The target was a DUF2288 domain-containing protein from Cyanobacteriota.

Target sequence: MGNIHEQLLEELAEVEWSDLIPHAQRDALIVVSDSLNLIEVAEAIAGDRVAQVQNWIGEKLLEKPTQEQLSDWNSHPDNLFNTLIVQPFVLIQAVV

Starting nanobody binder: ELQLVESGGGLVQAGGSLTVSCAASGDFSGALWVGWSRQAPGKERELVAEIWGKSLLDYADTVKGRFTISRDNAKNTLYLQMNSLKPEDTAMYYCAATYESNLDTSERHWGQGTQVTVSG

Computed backbone of the complex, before any changes:
């Protein structure tokens, strides 16, 4: 029936930066590299697959937003991101 | 108000080990980020190690494989185990925690720091 993968697929949203600003203000964003599948990352975090997630963090494939990124995005509030919420974090990946 | 107090710093010879601790007056388990930063004389403060949420770990490249961050939630204490210390690890080490505030913002709290000096 419904499982975490199917729930995440239903929750995946394409969101403008302007709608993500509240999450940036609460310091909750994780930027996901375009080389990763966002659903796979969300599943791994939600499922406590710590070793897998730590590998991605160590390879800089998951990062907190930089000040340069935030400044750039604030100047282009209609930039689009694929977004998934995995409490307490919000995962974002730029739409190319 | 959350207070963070570091301890355990000191003088150690290169190649040695040292553990620094950070005692919190409040609960670490609700923090978005808790971690250690350091500042050497004349340099900017830099992140050393951090716990993301409950259990995800991030390390600066300069300390990977040598340092280990850990947390004891029962004691509200954060640790940094430092092995294979080098003179360039000499710095003031600061504990920090970031929480969501009641106003959909975040609050970052810093300790006063503990000095680690690595002699050659």
């Amino acid at each position: 029936m419904g499982n975490i993968h199917e729930q995440l697929l239903e929750e995946l949203a394409e969101v403008e930066w302007s709608d993500l600003i509240p999450h940036a203000q609460r310091d909750a964003l994780i930027v996901v590299s375009d080389s990763l599948n966002l659903i796979e990352v969300a599943e791994a975090i939600a499922g406590d697959r710590v070793a897998q997630v730590q590998n991605w963090i160590g390879e800089k494939l998951l990062e907190k937003p930089t000040q340069e990124q935030l400044s750039d995005w604030n100047s282009h509030p209609d930039n689009l991101f694929n977004t998934l919420i995995v409490q307490p974090f919000v995962l974002i990946q730029a739409v190319v | 108000e959350l207070q963070l107090v570091e301890s355990g710093g000191g003088l150690v010879q290169a190649g040695g080990s040292l553990t620094v601790s950070c005692a919190a007056s409040g609960d670490f388990s609700g923090a978005l980020w808790v971690g250690w930063s350091r500042q050497a004389p004349g340099k900017e403060r830099e992140l050393v190690a951090e716990i993301w949420g409950k259990s995800l770990l991030d390390y600066a490249d300069t300390v990977k494989g040598r340092f280990t961050i850990s947390r004891d939630n029962a004691k509200n204490t954060l640790y940094l185990q430092m092995n294979s210390l080098k003179p360039e690890d000499t710095a003031m080490y600061y504990c920090a925690a970031t929480y969501e505030s009641n106003l959909d913002t975040s609050e970052r709290h810093w300790g006063q720091g503990t000095q680690v000096t690595v002699s050659g």

All structures and changes in binding described here were predicted by computation, and none was checked by measurement.

## Variant 1: Leu56Asp

Leu56Asp was predicted to leave the binder holding the target far less tightly than the starting design, which remained the current lead. Leu56, in the binder's CDR2 loop, had rested against Val53 on a target helix. With aspartate, the complex could not be modelled reliably. A likely reason was the cost of pressing a charged group, normally surrounded by water, against a hydrophobic side chain.

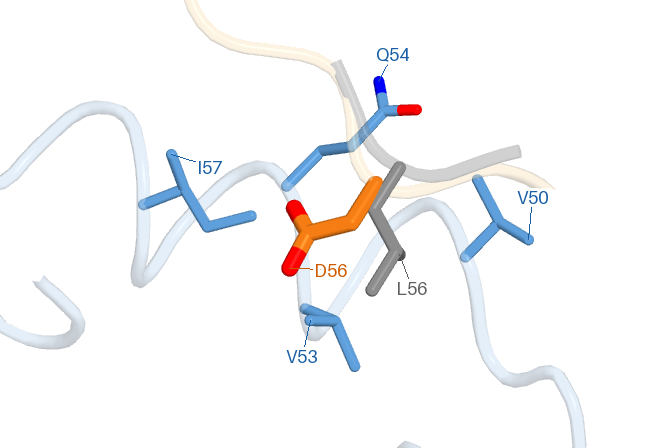
Leu56Asp is laid onto the earlier pose, with the old side chain gray, the new one orange, and target Val50, Val53, Gln54 and Ile57 blue. Dashes in these pictures mark polar contacts in a single prediction; the text follows the consensus of the predictions, so the two can differ.

## Variant 2: Trp52Tyr

The computed effect of Trp52Tyr on binding was strongly unfavorable. This CDR2 tryptophan had spanned target Ile30, Ile57, Leu62 and Glu63, and the variant had no dependable binding geometry. Tyrosine is also aromatic, but its single ring probably covered too little of that surface.

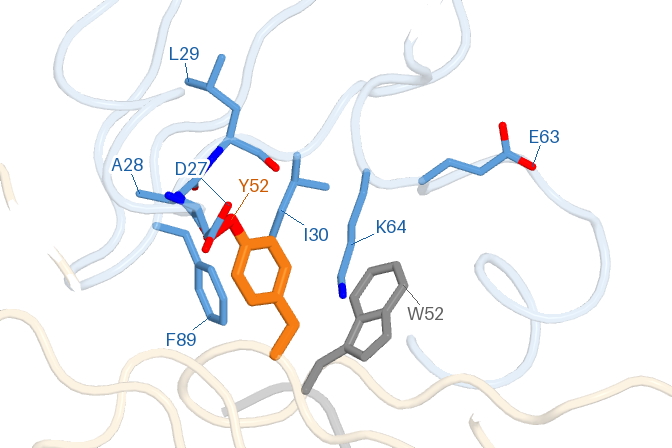
Trp52Tyr is shown near target Asp27, Ile30, Glu63, Lys64 and Phe89.

## Variant 3: Asp58Leu

The binder carrying Asp58Leu underperformed the current lead in predicted binding. Asp58 in CDR2 had both touched target Ile57 and formed a salt bridge with target Lys60. Leucine kept only the first contact, suggesting that a negative charge was useful in this neighborhood.

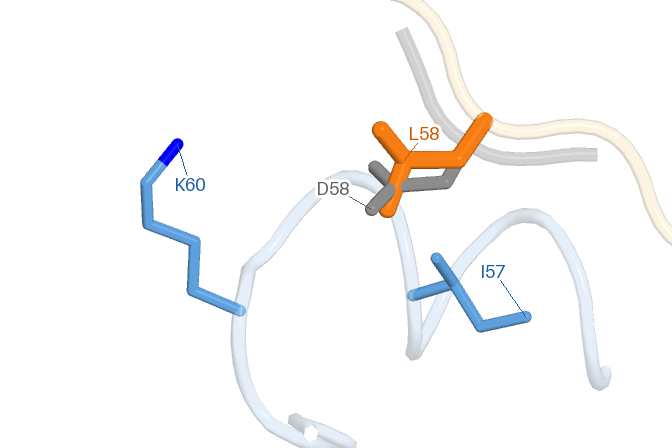
Asp58Leu is shown with target Ile57 and Lys60.

## Variant 4: Leu57Lys

Judged against the current lead, Leu57Lys greatly diminished predicted binding. The CDR2 leucine had lain against target Gln54, whereas the lysine variant could not be placed with confidence. Even a polar residue such as glutamine offers carbon atoms to pack against, and leucine may have used them better than a flexible, charged chain could.

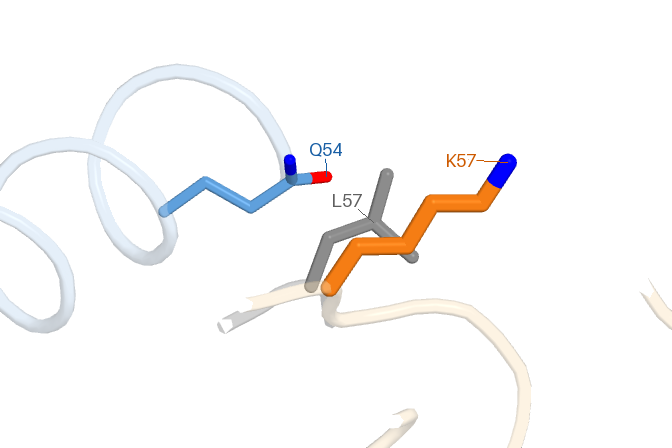
Leu57Lys is shown beside target Gln54.

## Variant 5: Leu56Phe

Leu56Phe was expected to make the binder grip the target more tightly, and this variant became the current lead. Where leucine had reached only target Val53, phenylalanine met Ile45, Asp48, Val50 and Val53. Its broad ring appeared to fill this largely hydrophobic patch more completely.

Elsewhere, binder Ser55 gained a hydrogen bond to target Asp48, and binder Leu32 settled against target Ala28. The salt bridge from binder Asp58 to target Lys60 disappeared, a loss that the gains apparently outweighed.

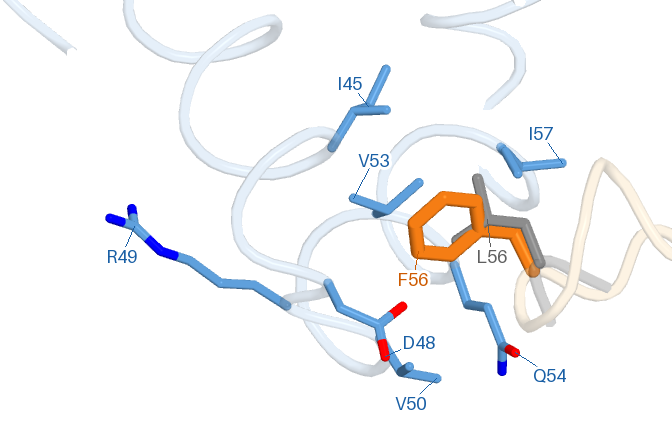
Leu56Phe is shown among target Ile45, Asp48, Val50 and Val53.

## Variant 6: Trp52Met/Gly53Phe

For modelled binding, Trp52Met/Gly53Phe was highly unfavorable. Methionine retained target Ile30 and reached Phe89, but gave up Ile57, Leu62 and Glu63. Binder Gly53 had only grazed target Phe89, while its replacement leaned on both Pro88 and Phe89. Binder Phe56 also lost target Asp48. The new contacts seemingly could not replace the old ones, although the two edits' effects were not separated.

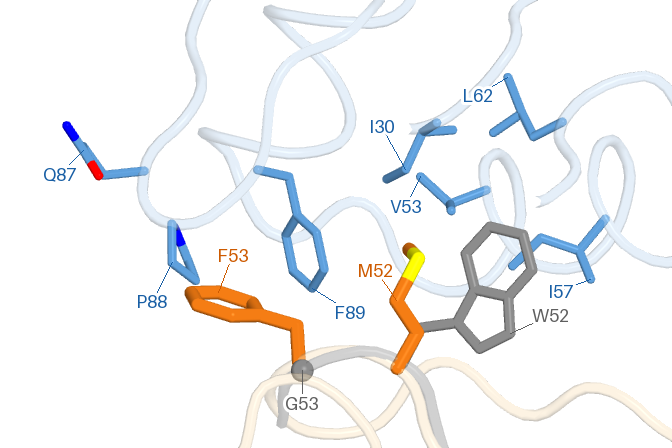
Trp52Met/Gly53Phe is shown with target Ile30, Ile57, Leu62, Pro88 and Phe89.

## Variant 7: Ser106Asp

With Ser106Asp, the binder fell short of the current lead in computed binding. Ser106 in CDR3 had made a backbone-to-backbone hydrogen bond with target Gln25 and rested on target Arg26. Aspartate held no lasting contact, despite the nearby positive charge. Its larger, charged side chain may have kept the two backbones from approaching closely.

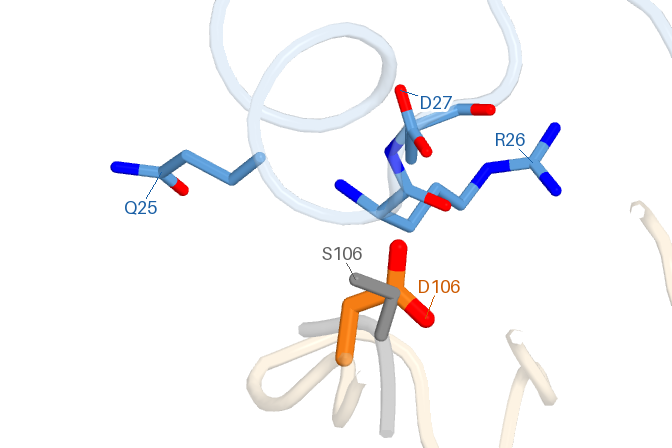
Ser106Asp is shown near target Gln25, Arg26 and Asp27.

## Variant 8: Leu32Trp

Relative to the current lead, Leu32Trp conferred much weaker predicted binding. Leu32 in CDR1 had sat against target Ala28, and no trustworthy arrangement of the complex emerged with tryptophan. The double ring was plausibly too bulky for the space beside this target loop.

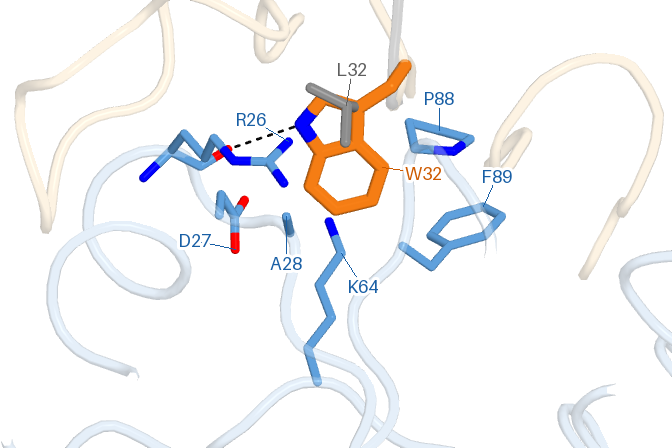
Leu32Trp is shown with target Arg26, Asp27, Ala28, Pro88 and Phe89.

## Variant 9: Phe56Asn

Phe56Asn was predicted to loosen the binder's hold considerably. The ring had covered target Ile45, Asp48, Val50 and Val53, while asparagine left the binder's placement uncertain. Since asparagine is neutral, charge was probably not the whole problem with the earlier aspartate. Both side chains are short and polar, a poor match for a greasy surface.

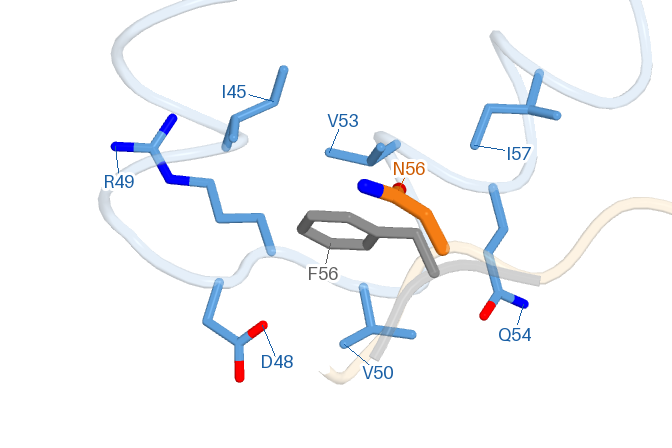
Phe56Asn is laid onto the earlier pose beside target Ile45, Asp48, Val50 and Val53.

## Variant 10: Trp33Lys

The modelled effect of Trp33Lys on binding was severely unfavorable. Trp33 in CDR1 had hydrogen-bonded to target Asp27, including its backbone, and packed against target Asp27, Lys64 and Phe89. The variant yielded no convincing complex. Lysine presumably could not supply that combination of flat surface and directed hydrogen bonding, and it would have brought positive charge near target Lys64.

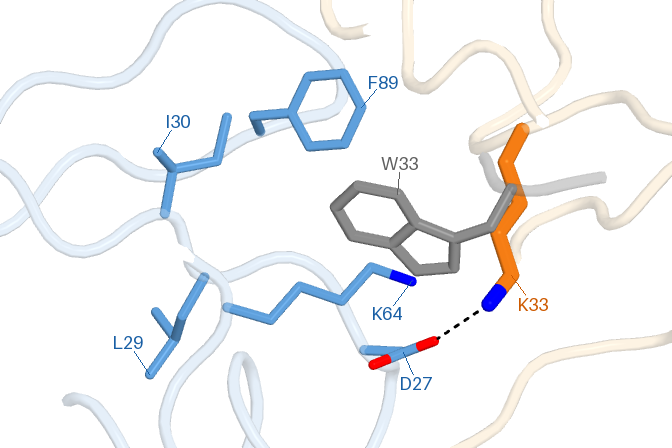
Trp33Lys is shown among target Asp27, Lys64 and Phe89.

## Variant 11: Leu57Tyr/Thr105Asn

The binder bearing Leu57Tyr/Thr105Asn trailed far behind the current lead in predicted binding. Binder Leu57 had engaged target Gln54 through packing and a backbone hydrogen bond, while Thr105 in CDR3 had merely brushed target Gln25 and Arg26. The new complex was too uncertain to read contacts from. Position 57 was the likelier cause, having more to lose, but neither edit was tried alone.

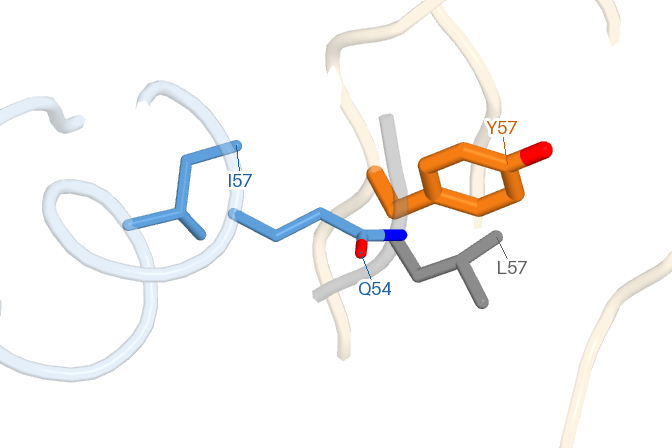
Leu57Tyr is shown with target Gln54 and Ile57.

## Variant 12: Thr105Gly

Compared with the current lead, Thr105Gly brought essentially no change in computed binding, and it was not carried forward. Glycine skimmed target Gln25 and Arg26 just as threonine had, suggesting that this side chain contributed little.

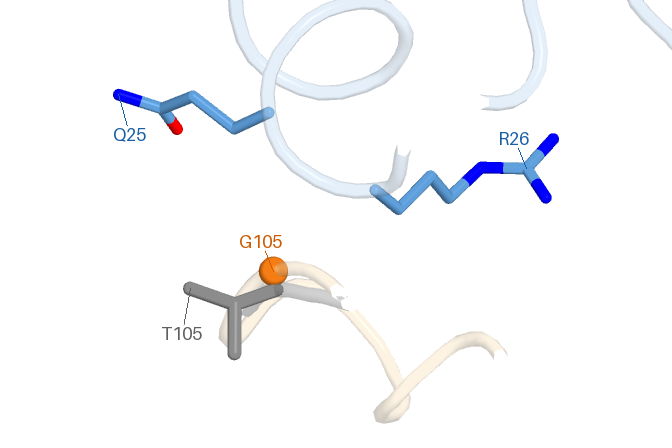
Thr105Gly is shown near target Gln25 and Arg26.

## Variant 13: Leu32Ala/Asp104Tyr

Leu32Ala/Asp104Tyr was expected to leave the binder attached far less tightly. Alanine lost the leucine's contact with target Ala28 and found no stable substitute. In CDR3, Asp104 had lightly touched target Pro22, Gln25 and Arg26, while tyrosine grazed only Gln25. Binder Trp52 gained target Phe89. Shortening residue 32 was a plausible cause of the decline, though the tyrosine could also have contributed.

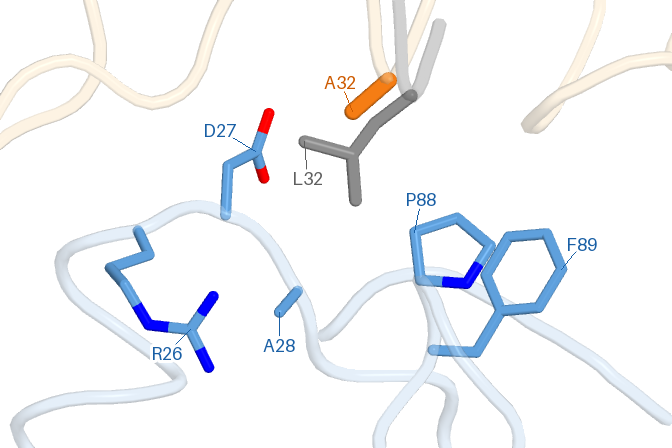
Leu32Ala is shown with target Arg26, Asp27, Ala28, Pro88 and Phe89.

## Variant 14: Phe56Ile

Phe56Ile was strongly unfavorable for predicted binding. Isoleucine kept target Val50 and Val53 but missed Ile45 and Asp48, and the binder shifted. Binder Trp52 picked up target Val53 and Phe89, but binder Leu32 left target Ala28, and binder Trp33 lost its hydrogen bonds to target Asp27. Hydrophobicity alone thus seemed insufficient at position 56, where the ring's reach may also have helped keep CDR1 aligned.

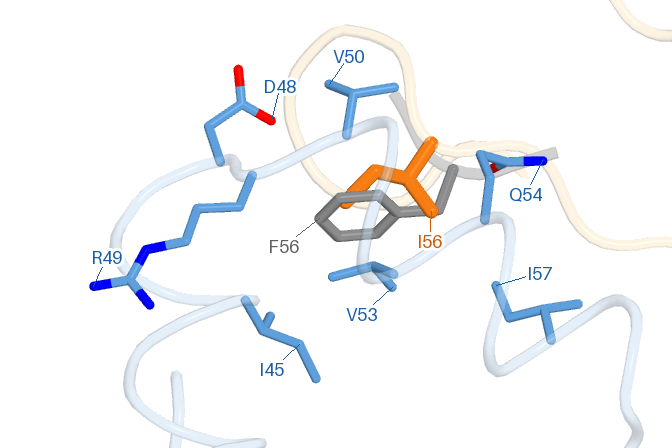
Phe56Ile is shown among target Ile45, Asp48, Val50 and Val53.

## Variant 15: Leu32Tyr

Carrying Leu32Tyr, the binder greatly underperformed the current lead in modelled binding. Tyrosine exchanged the contact with target Ala28 for one with Pro88 and a hydrogen bond to the backbone of target Arg26. Meanwhile, binder Glu100 lost its salt bridge to target Arg26, and binder Ser106 lost its backbone bond to target Gln25. Accommodating a large ring in CDR1 apparently came at the expense of CDR3.

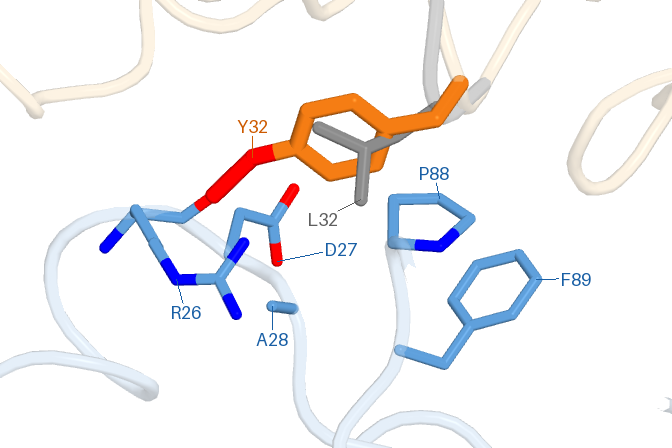
Leu32Tyr is shown beside target Arg26, Ala28 and Pro88.

## Variant 16: Trp52Ile

Set against the current lead, Trp52Ile sharply reduced expected binding. Tryptophan had bridged target Ile30, Ile57, Leu62 and Glu63, and with isoleucine no reliable pose was found. Like tyrosine and methionine, isoleucine probably lacked the breadth to reach across these separate stretches of the target chain.

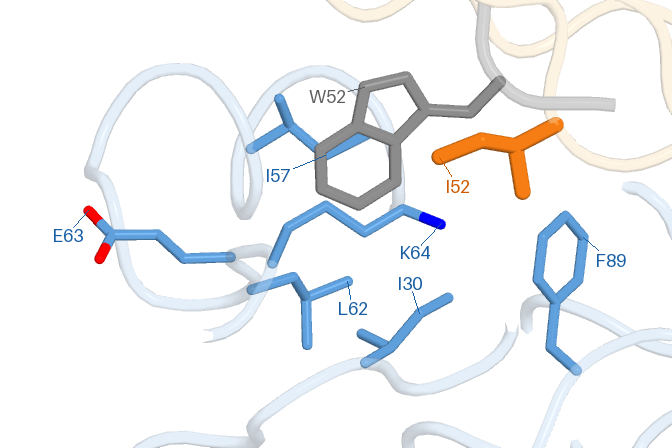
Trp52Ile is shown with target Ile30, Ile57, Leu62 and Glu63.

## Variant 17: Ser55Asp

Ser55Asp was predicted to leave binding about as tight as before, so the current lead kept its serine. The edit replaced a hydrogen bond from CDR2 to target Asp48 with two negative charges close together. That would ordinarily suggest a penalty, and the contacts did not explain its absence.

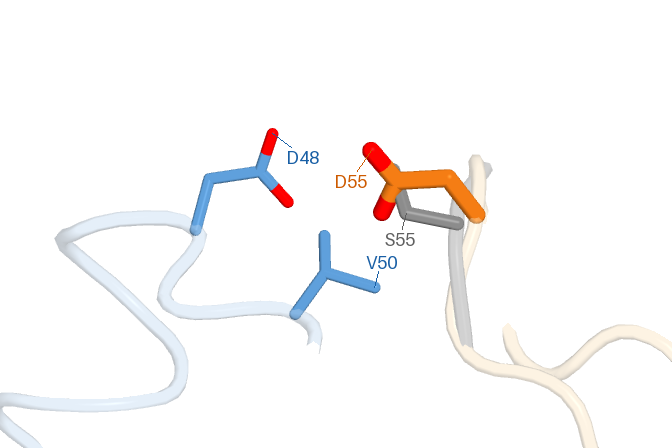
Ser55Asp is shown near target Asp48 and Val50.

## Variant 18: Asp104Gly

The computed effect of Asp104Gly on binding was favorable, and the edit joined Leu56Phe in the current lead. Both aspartate and glycine made only glancing contact with target Pro22, Gln25 and Arg26, so the contacts did not account for the gain. Glycine permits backbone angles that other residues disfavor, which might have eased the shape of CDR3.

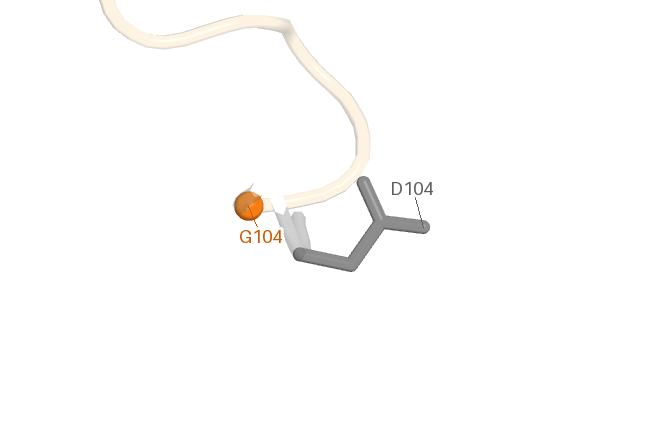
Asp104Gly is shown with no target residue close enough to be drawn.

## Variant 19: Asp58Glu/Ser106Ala

The binder carrying Asp58Glu/Ser106Ala outperformed the current lead in predicted binding, and both edits were kept. Glutamate lay against target Ile57 as aspartate had, and alanine preserved serine's backbone hydrogen bond with target Gln25 and its contact with Arg26. The result was compatible with a preference for an acid at 58 and a small residue at 106. However, the unchanged contacts did not explain the improvement, and neither edit could be credited alone.

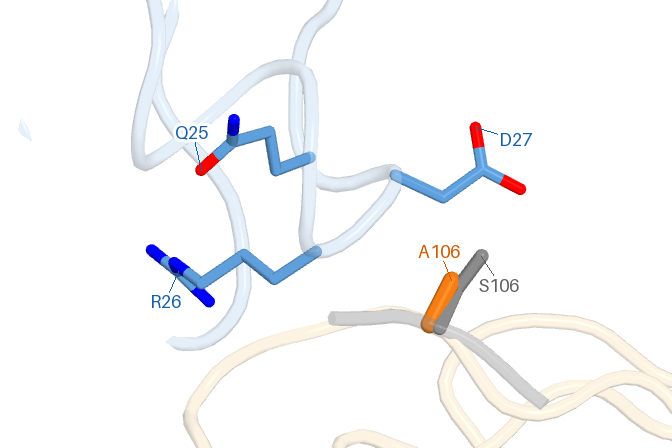
Ser106Ala is shown with target Gln25, Arg26 and Asp27.

## The overall best design

The best design carried Leu56Phe/Asp58Glu/Asp104Gly/Ser106Ala. It was predicted to bind far better than the starting design, and its interface was modelled with confidence.

Final binder sequence: ELQLVESGGGLVQAGGSLTVSCAASGDFSGALWVGWSRQAPGKERELVAEIWGKSFLEYADTVKGRFTISRDNAKNTLYLQMNSLKPEDTAMYYCAATYESNLGTAERHWGQGTQVTVSG

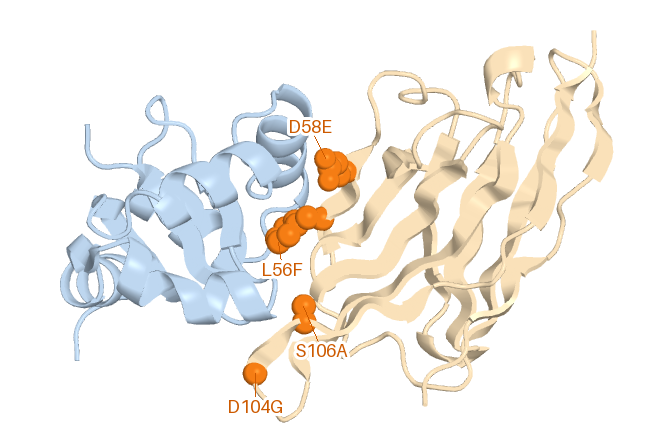
The whole final complex is shown with the target pale blue, the binder pale orange and the side chains that differ from the start as orange spheres.

## What this target wants from a binder

The predictions favored aromatic anchors in CDR1 and CDR2. Binder Phe56 covered the target patch of Ile45, Val50 and Val53, where leucine did less well and isoleucine or short polar residues did far worse. Binder Trp52 spanned target Ile30, Ile57, Leu62 and Glu63, while binder Trp33 combined packing with hydrogen bonds to target Asp27. Every variant that replaced either tryptophan had much weaker predicted binding.

Around these anchors, the predictions favored leucine at binder positions 32 and 57, an acidic residue at 58, glycine at 104, and a small neutral residue at 106 whose backbone could pair with target Gln25. Binder Glu50, Asp61 and Glu100 formed salt bridges with target Lys64, Lys60 and Arg26, respectively, although no edit tested them. Binder positions 55 and 105 each tolerated the edit tried there alone.

The predictions argued against large rings at binder position 32, lysine at 33 or 57, and aspartate at 56 or 106. Extra bulk appeared to help where it covered more hydrophobic surface while leaving the other loops' hydrogen bonds intact.